Researcher: Let's open on the surface this binder covers: one face of a MoaD/ThiS family protein from candidate division MSBL1, where exposed strands meet neighbouring loops. The binder is a small protein of helices and strands. Here are the two starting sequences.
Target: MKVEIDSLIGRRKHYNIIFEKDNITFADILEKISDEYEELSSKIFDDEGNLSNEVIAILSRKEEKSTSFTNTYRSGENIRSRENYLETEVKDGDKITLFPPMSGG
Starting binder: MSIRELIEYLKREAKRRGGEMIVPEADGLYYVALEVKGRLRPTLIPLTDEEVSKRELLSFFRAFYQ

The predicted pose of the binder on its target:
Amino acid sequence: MKVEIDSLIGRRKHYNIIFEKDNITFADILEKISDEYEELSSKIFDDEGNLSNEVIAILSRKEEKSTSFTNTYRSGENIRSRENYLETEVKDGDKITLFPPMSGG
Amino acid sequence: MSIRELIEYLKREAKRRGGEMIVPEADGLYYVALEVKGRLRPTLIPLTDEEVSKRELLSFFRAFYQ
């Protein structure tokens, strides 16, 4: 399965991450980033190896039914809003957008 | 025009100008970023008042793509 990562932290960079299995979680994605993506890893993990509290992760998934607009519409979820966010299931073709902390201005 | 129609229009306009507009939505917010040639500007726009959201989105777009 394939998951897209679009990092907006610092300079924008896009990643395509391939897994040889189905039924992956956000924890699996973070582990792969930690293992194989040094530049991204340096931006998102804290000193203890956990996802930094300053990173905002938005999961986007294509709707099952198209609206009158386009097939490119995606619904989104802030992964960190869940108590067990590391267990968030990720599906083939999902996109995760990583935002830096944002102030009002 | 609805906020979703405006978003699609502005996504096309960003591409016409050689950039991209990225707009995931979650938890009552639009998470918006505009990008062109490595220049990136993120912001948050609330979902709860459609006319305010449209006005803020247009203002943000115009400021970035002068």
């Amino acid at each position: 399965m394939k998951v897209e990562i679009d990092s907006l932290i610092g300079r924008r960079k896009h990643y395509n991450i391939i897994f040889e299995k189905d039924n992956i979680t956000f924890a699996d994605i973070l582990e792969k980033i930690s293992d194989e993506y040094e530049e991204l890893s340096s931006k998102i993990f804290d000193d203890e190896g956990n996802l930094s509290n300053e990173v905002i992760a938005i999961l986007s998934r294509k709707e099952e039914k198209s609206t009158s607009f386009t097939n490119t519409y995606r619904s989104g979820e802030n992964i960190r809003s869940r108590e067990n966010y590391l267990e968030t299931e990720v599906k083939d073709g999902d996109k995760i957008t990583l935002f830096p902390p944002m102030s009002g201005g | 025009m609805s906020i979703r129609e405006l978003i699609e229009y502005l996504k096309r306009e960003a591409k016409r100008r050689g950039g991209e507009m990225i707009v995931p939505e979650a938890d009552g917010l639009y998470y918006v970023a505009l990008e062109v040639k490595g220049r990136l500007r993120p912001t948050l726009i609330p979902l709860t008042d459609e006319e305010v959201s449209k006005r803020e989105l247009l203002s943000f777009f115009r400021a970035f793509y002068q």
What does the starting design do on that surface?

Modeller: In the model, it meets three kinds of chemistry. The target's I56, I58, F99 and M102 form a greasy patch, covered by the binder's Y31, P24 and P42. The target's R12 is positively charged, and the binder's E20 and E35 both form salt bridges with it. The target's stretch from Y73 to N78 is a strand, and the binder's first strand runs along it, with E25 making a backbone-to-backbone hydrogen bond to G76. Everything we discuss is calculated: the structures are models, and whether an edit helps, harms or leaves binding alone is also a computer's judgement, not a laboratory result.

Researcher: Start at the charged end. True or false: with E20M, the binder is predicted to no longer bind the target as well as the best design so far, which is the starting design.

Modeller: True; it is predicted to bind less well, so the starting design stays. E20 is on the binder's first strand, in a salt bridge with the target's R12. Methionine has no charge and cannot form one. The model finds no placement it trusts for this mutant, so the new contacts are unknown, but losing a polar partner for R12 is a plausible reason.

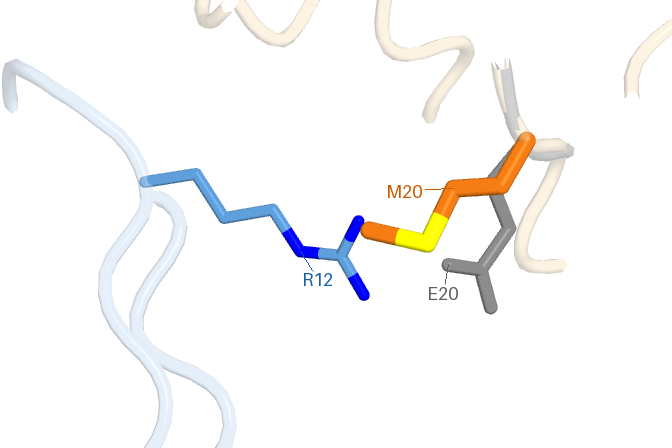
Close-up of E20M laid onto the earlier design's pose, with the old side chain in gray, the new one in orange and the target's R12 in blue. The close-ups each come from a single predicted structure, whose polar contacts are dashed; the description keeps to bonds found in a majority of the models.

Researcher: Same position, different side chain. How is the predicted favourability of binding affected by E20Q?

Modeller: It is unaffected, as far as the prediction can tell, and the best design so far is unchanged. Glutamine is close to glutamate in size and still polar, but uncharged, so the salt bridge with R12 cannot form. Again there is no reliable pose to read. Taken with E20M, this suggests that polarity beside R12 may matter more than full charge at this position.

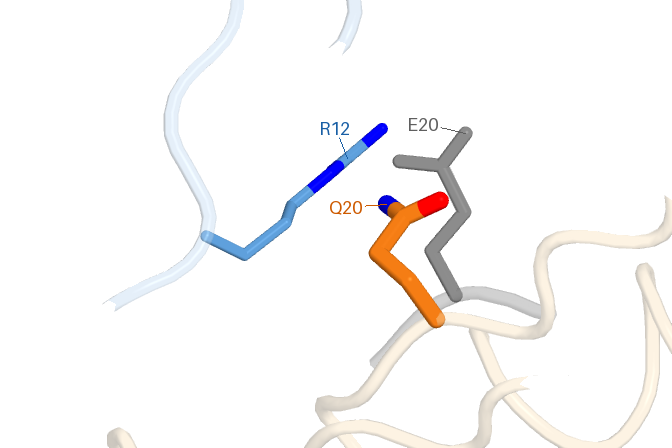
Close-up of E20Q beside the target's R12.

Researcher: Now two edits together, K11A/Y31F. K11 is on the first helix and Y31 on the second strand. Is the binder predicted to bind the target better with them?

Modeller: Yes, better, and this mutant becomes the best design so far. K11 has no steady contact with the target, while A11 rests against T72. Y31 covers I56, I58, F99 and M102 and hydrogen-bonds to N78. F31 keeps all the greasy contacts and gives up that hydrogen bond, while the binder's D27 now makes one to N78. An all-carbon aromatic ring suits such a nonpolar patch, though the two edits came together and neither can claim the gain.

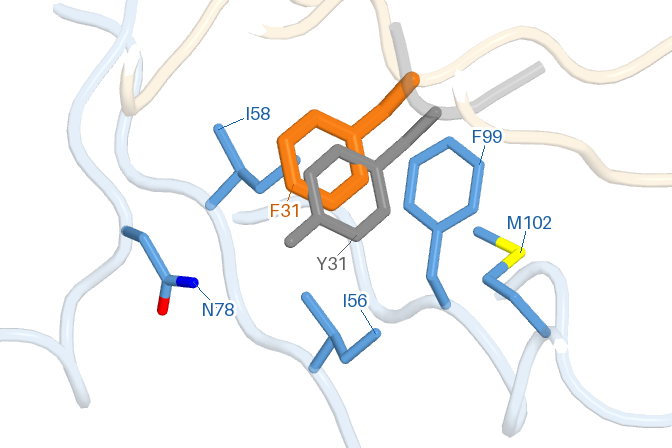
Close-up of Y31F, with the target's I56, I58, N78, F99 and M102.

Researcher: Next to that patch is A33, also on the second strand. True or false: with A33L, the binder is predicted to no longer bind the target as well as the best design so far.

Modeller: True; it is predicted to bind far less well, and the edit is dropped. A33 makes only light contact with the target's L8 and F99. Leucine is also nonpolar but much larger, and the model cannot place this mutant with confidence. My inference is that there is little room for added bulk here.

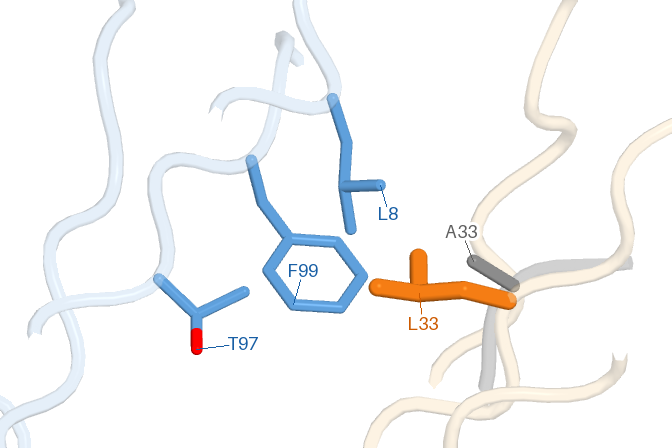
Close-up of A33L laid onto the earlier design's pose, with the target's L8, T97 and F99.

Researcher: Does the shape of the side chain matter? How is the predicted favourability of binding affected by A33I?

Modeller: It goes down, by a large margin, so A33 stays. Isoleucine branches differently from leucine but is just as big, and it replaces the same light touch on L8 and F99. This mutant's pose is not trustworthy either, so its contacts can't be described. Size remains the likeliest objection, since both larger side chains fare badly.

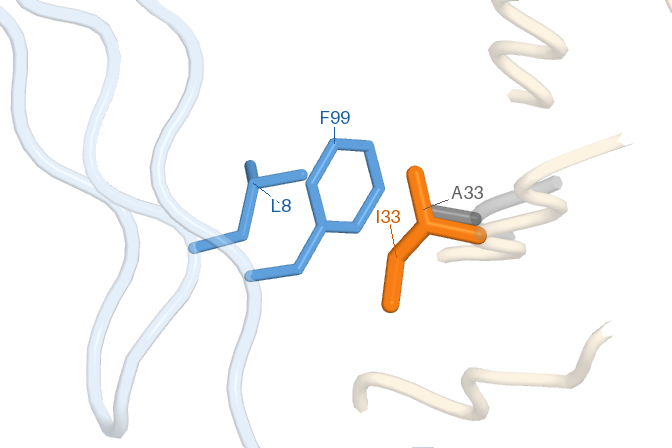
Close-up of A33I, with the target's L8 and F99.

Researcher: Back on the first strand, I22 lies against the target's R12. Is the binder predicted to bind better with I22W?

Modeller: No, worse, and I22 is kept. The contacts alone would suggest otherwise. I22 touches only R12, whereas W22 reaches D6, L8, R12, K95 and T97 and adds a hydrogen bond to T97. So the contacts don't explain the result. The large ring may carry a cost that a contact list doesn't show, but that is a guess.

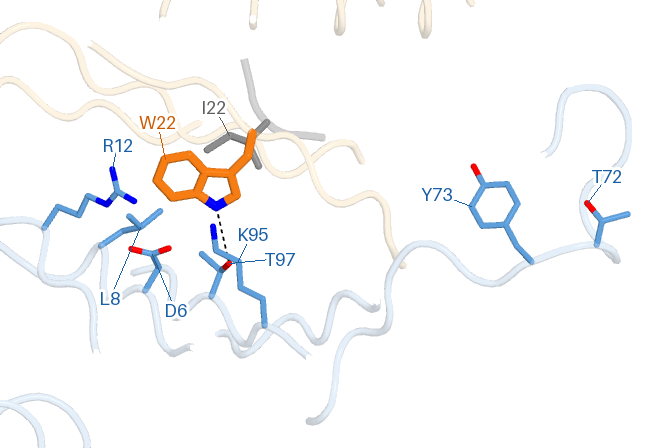
Close-up of I22W, with the target's D6, L8, R12, T72, Y73, K95 and T97.

Researcher: E25 is further along that strand. True or false: with E25I, the binder is predicted to no longer bind the target as well as the best design so far.

Modeller: True; predicted binding is far weaker, and the edit isn't carried forward. E25's backbone hydrogen-bonds with the backbones of R74 and G76 on the target's strand. Isoleucine has a backbone too, so those bonds are not ruled out in principle, but the model gives no dependable pose in which to look for them. What clearly changes is the side chain, from charged to greasy, and that may be what this position tolerates poorly.

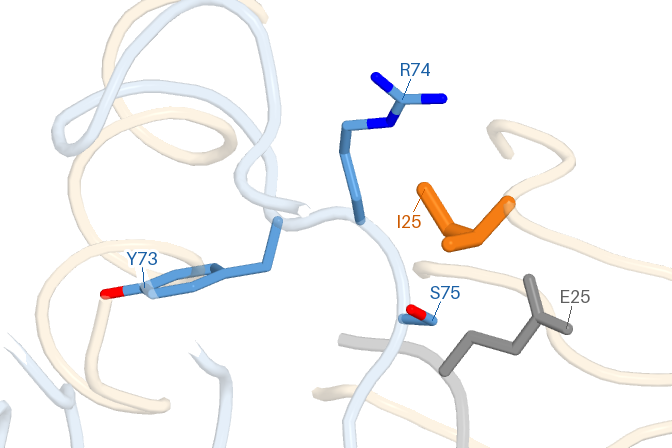
Close-up of E25I laid onto the earlier design's pose, with the target's Y73, R74 and S75.

Researcher: Another pair: P24L/L44P, on the first and third strands. How is the predicted favourability of binding affected?

Modeller: It is about level, so the best design so far stands. P24 covers I58, T97 and F99; L24 keeps those and adds R74. The binder's V23 also gains contact with Y73. On the other side, L44 rests on M102, while P44 only grazes M102 and S103. A gain at one position may be offsetting a loss at the other, but the pair can't tell us.

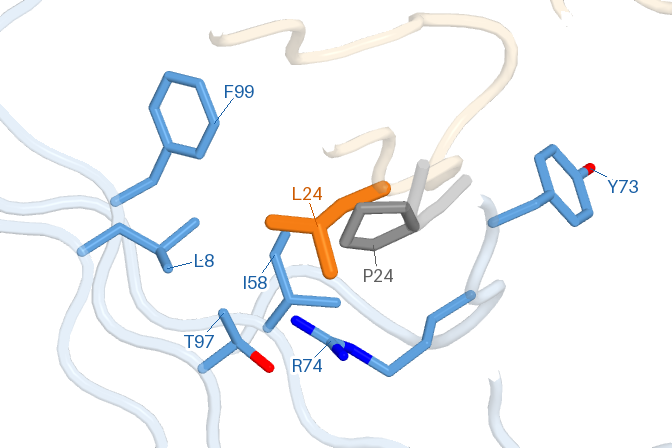
Close-up of P24L, with the target's L8, I58, Y73, R74, T97 and F99.

Researcher: P42 is on the third strand, at the edge of the greasy patch. Is the binder predicted to bind the target better with P42V?

Modeller: Yes, better, and V42 joins the best design so far. P42 lies against F99, P100 and M102, and V42 lies against the same three. One nonpolar side chain replaces another, so the site keeps its character, but the contacts don't show where the improvement comes from.

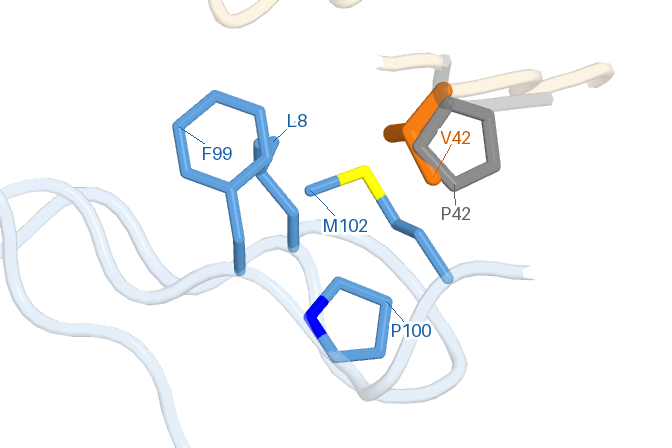
Close-up of P42V, with the target's L8, F99, P100 and M102.

Researcher: Two acidic residues next, in E8L/E35L. E8 is on the first helix and E35 on the second strand. True or false: the binder is predicted to no longer bind the target as well as the best design so far.

Modeller: True; it is predicted to bind much less well, and both glutamates stay. E8 only brushes T70, but E35 forms a salt bridge with R12. Leucine can't form that bridge, which is a likely part of the problem. The mutant has no pose worth reading, and because the edits are paired, the share of each is unknown.

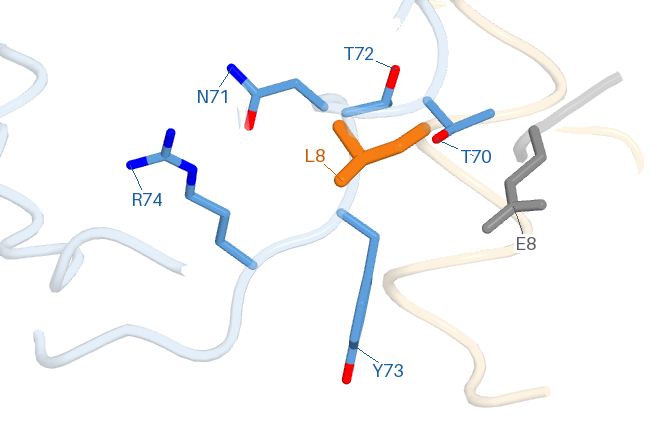
Close-up of E8L laid onto the earlier design's pose, with the target's T70, N71, T72, Y73 and R74.

Researcher: Return to position 24, this time alone. How is the predicted favourability of binding affected by P24V?

Modeller: It goes up, and V24 is carried forward. In the design it replaces, P24 touches I58 and F99; V24 keeps both and adds R74 and T97. Nearby, V23's backbone gains a hydrogen bond with R74's, E8 now meets T72 and E25 meets S75, while D27 loses its packing against N78. The wider contact of a nonpolar side chain is a reasonable explanation.

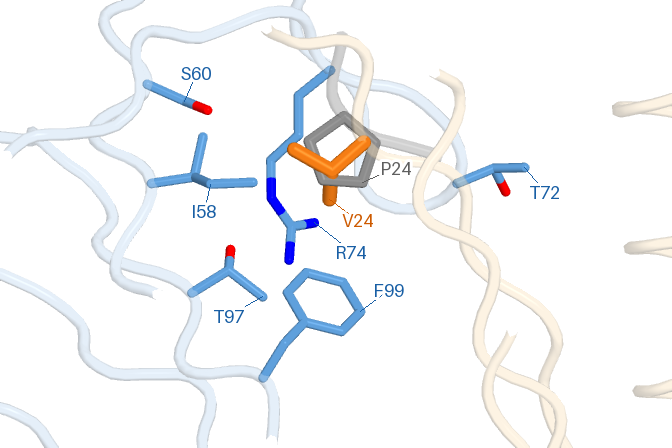
Close-up of P24V, with the target's I58, S60, T72, R74, T97 and F99.

Researcher: M21 is also on the first strand. Is the binder predicted to bind the target better with M21L?

Modeller: No, about the same, so M21 remains. Methionine and leucine are both nonpolar and similar in size, and each only skims T72. Two contacts disappear elsewhere, E8 with T72 and V42 with F99, without a visible penalty in the prediction.

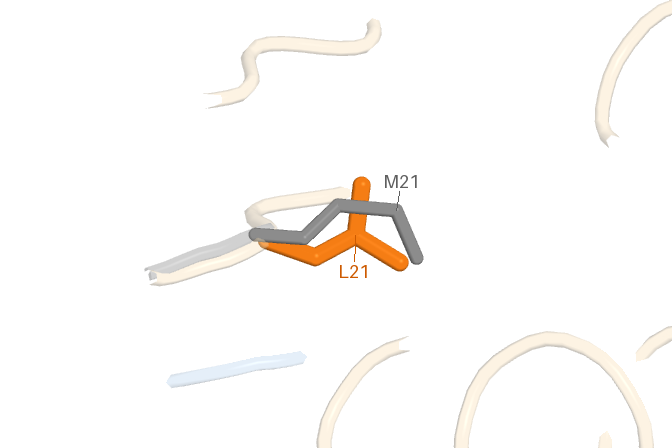
Close-up of M21L, where no target residue is near enough to be drawn.

Researcher: What if position 42 goes back to proline in this newer background? True or false: with V42P, the binder is predicted to no longer bind the target as well as the best design so far.

Modeller: True; it is predicted to bind far less well, and V42 stays. V42 covers F99, P100 and M102, but P42 now holds only P100. L44 also loses M102 and E8 loses T72, while R4 gains a hydrogen bond to Y73. Losing nonpolar contact at the greasy patch fits the drop.

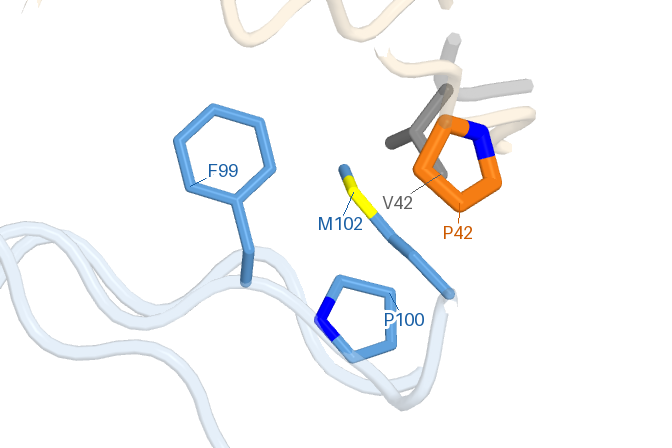
Close-up of V42P, with the target's F99, P100 and M102.

Researcher: Now V23K/T43I, on the first and third strands. How is the predicted favourability of binding affected?

Modeller: It goes down sharply, and neither edit is kept. K23 retains the backbone hydrogen bonds to T72 and R74 and still lies against Y73, just as V23 does. T43 barely meets M102, while I43 lies against G105. The listed contacts therefore don't account for the loss. A charged side chain replacing a nonpolar one at 23 is a suspect, but T43I can't be cleared.

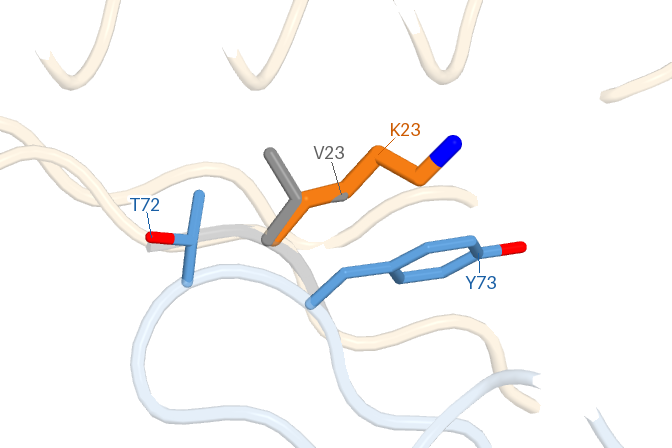
Close-up of V23K, with the target's T72 and Y73.

Researcher: Then try position 23 by itself. Is the binder predicted to bind the target better with V23M?

Modeller: No, about the same, so the best design so far keeps V23. M23 holds the backbone hydrogen bonds to T72 and R74 but loses the side-chain contact with Y73, and E25 loses S75. Methionine is longer than valine but still nonpolar, which may be why the position accepts it.

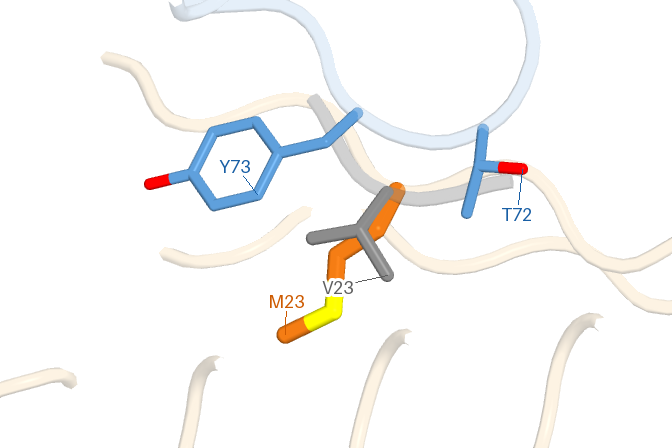
Close-up of V23M, with the target's T72 and Y73.

Researcher: Y65 is on the second helix, near the end of the chain. True or false: with Y65F, the binder is predicted to no longer bind the target as well as the best design so far.

Modeller: False; it is predicted to bind better, and F65 is carried forward. Neither Y65 nor F65 has a steady contact with the target, so the interface doesn't explain the gain. The edit removes one hydroxyl and keeps the aromatic ring, so any benefit may come from within the binder itself.

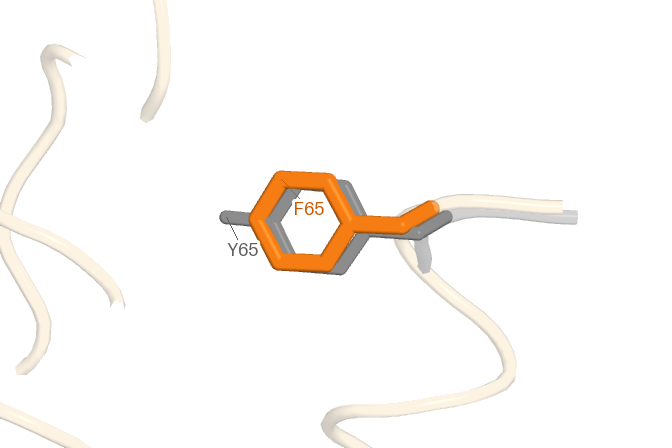
Close-up of Y65F, where no target residue is near enough to be drawn.

Researcher: V32 is on the second strand, between F31 and A33. How is the predicted favourability of binding affected by V32T?

Modeller: It goes down by a large margin, so V32 stays. V32 has no steady contact with the target, and the mutant lacks a pose that could be trusted. Threonine is similar in size but more polar, so the trouble may lie in the binder's own nonpolar packing rather than at the interface.

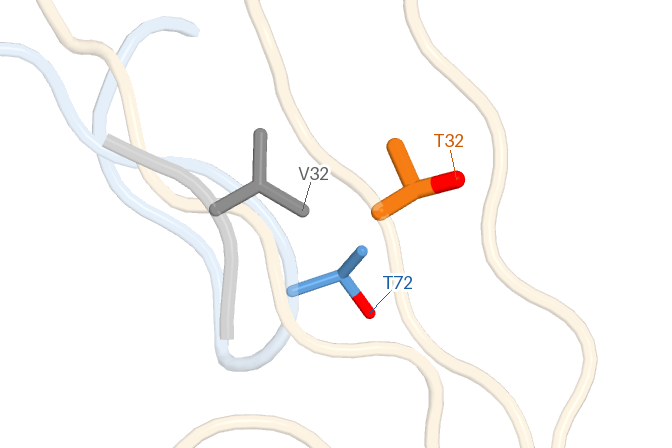
Close-up of V32T laid onto the earlier design's pose, with the target's T72.

Researcher: Which design is the overall best, then?

Modeller: The one carrying K11A, Y31F, P42V, P24V and Y65F. It is predicted to bind far better than the starting design, and its modelled interface is a confident one.
Final binder: MSIRELIEYLAREAKRRGGEMIVVEADGLYFVALEVKGRLRVTLIPLTDEEVSKRELLSFFRAFFQ

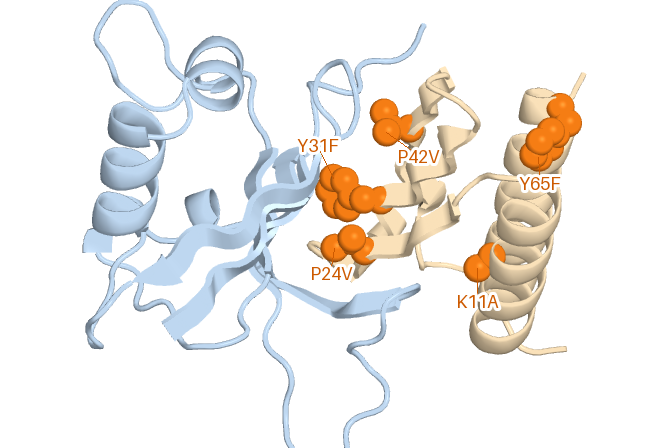
The whole final complex, with the target in pale blue, the binder in pale orange and the side chains that differ from the start as orange spheres.

Researcher: So what does this target want from a binder?

Modeller: The predictions favor matching three regions. Around the target's R12, they favor polar side chains at binder positions 20 and 35. Glutamate serves at both; glutamine does equally well at 20, methionine does worse, and leucine at 35 was tried only alongside E8L. Position 22, also against R12, favors isoleucine over the bulkier tryptophan.

Over I56, I58, F99 and M102, they favor nonpolar side chains of the right size: phenylalanine at 31, though it arrived with K11A, and valine at 24 and 42. Valine beats proline at 42 in both directions of the swap. Position 33, by L8, should stay small, as both larger side chains do far worse.

Along the target's strand from Y73, the binder's 23 and 25 supply backbone hydrogen bonds. Position 23 accepts valine or methionine, with lysine doubtful because it was tested only with T43I. Position 25 favors glutamate over isoleucine.

Finally, look beyond the contacts. V32 and F65 don't steadily touch the target, yet edits there shift the prediction, and W22 shows that more contacts need not mean stronger predicted binding.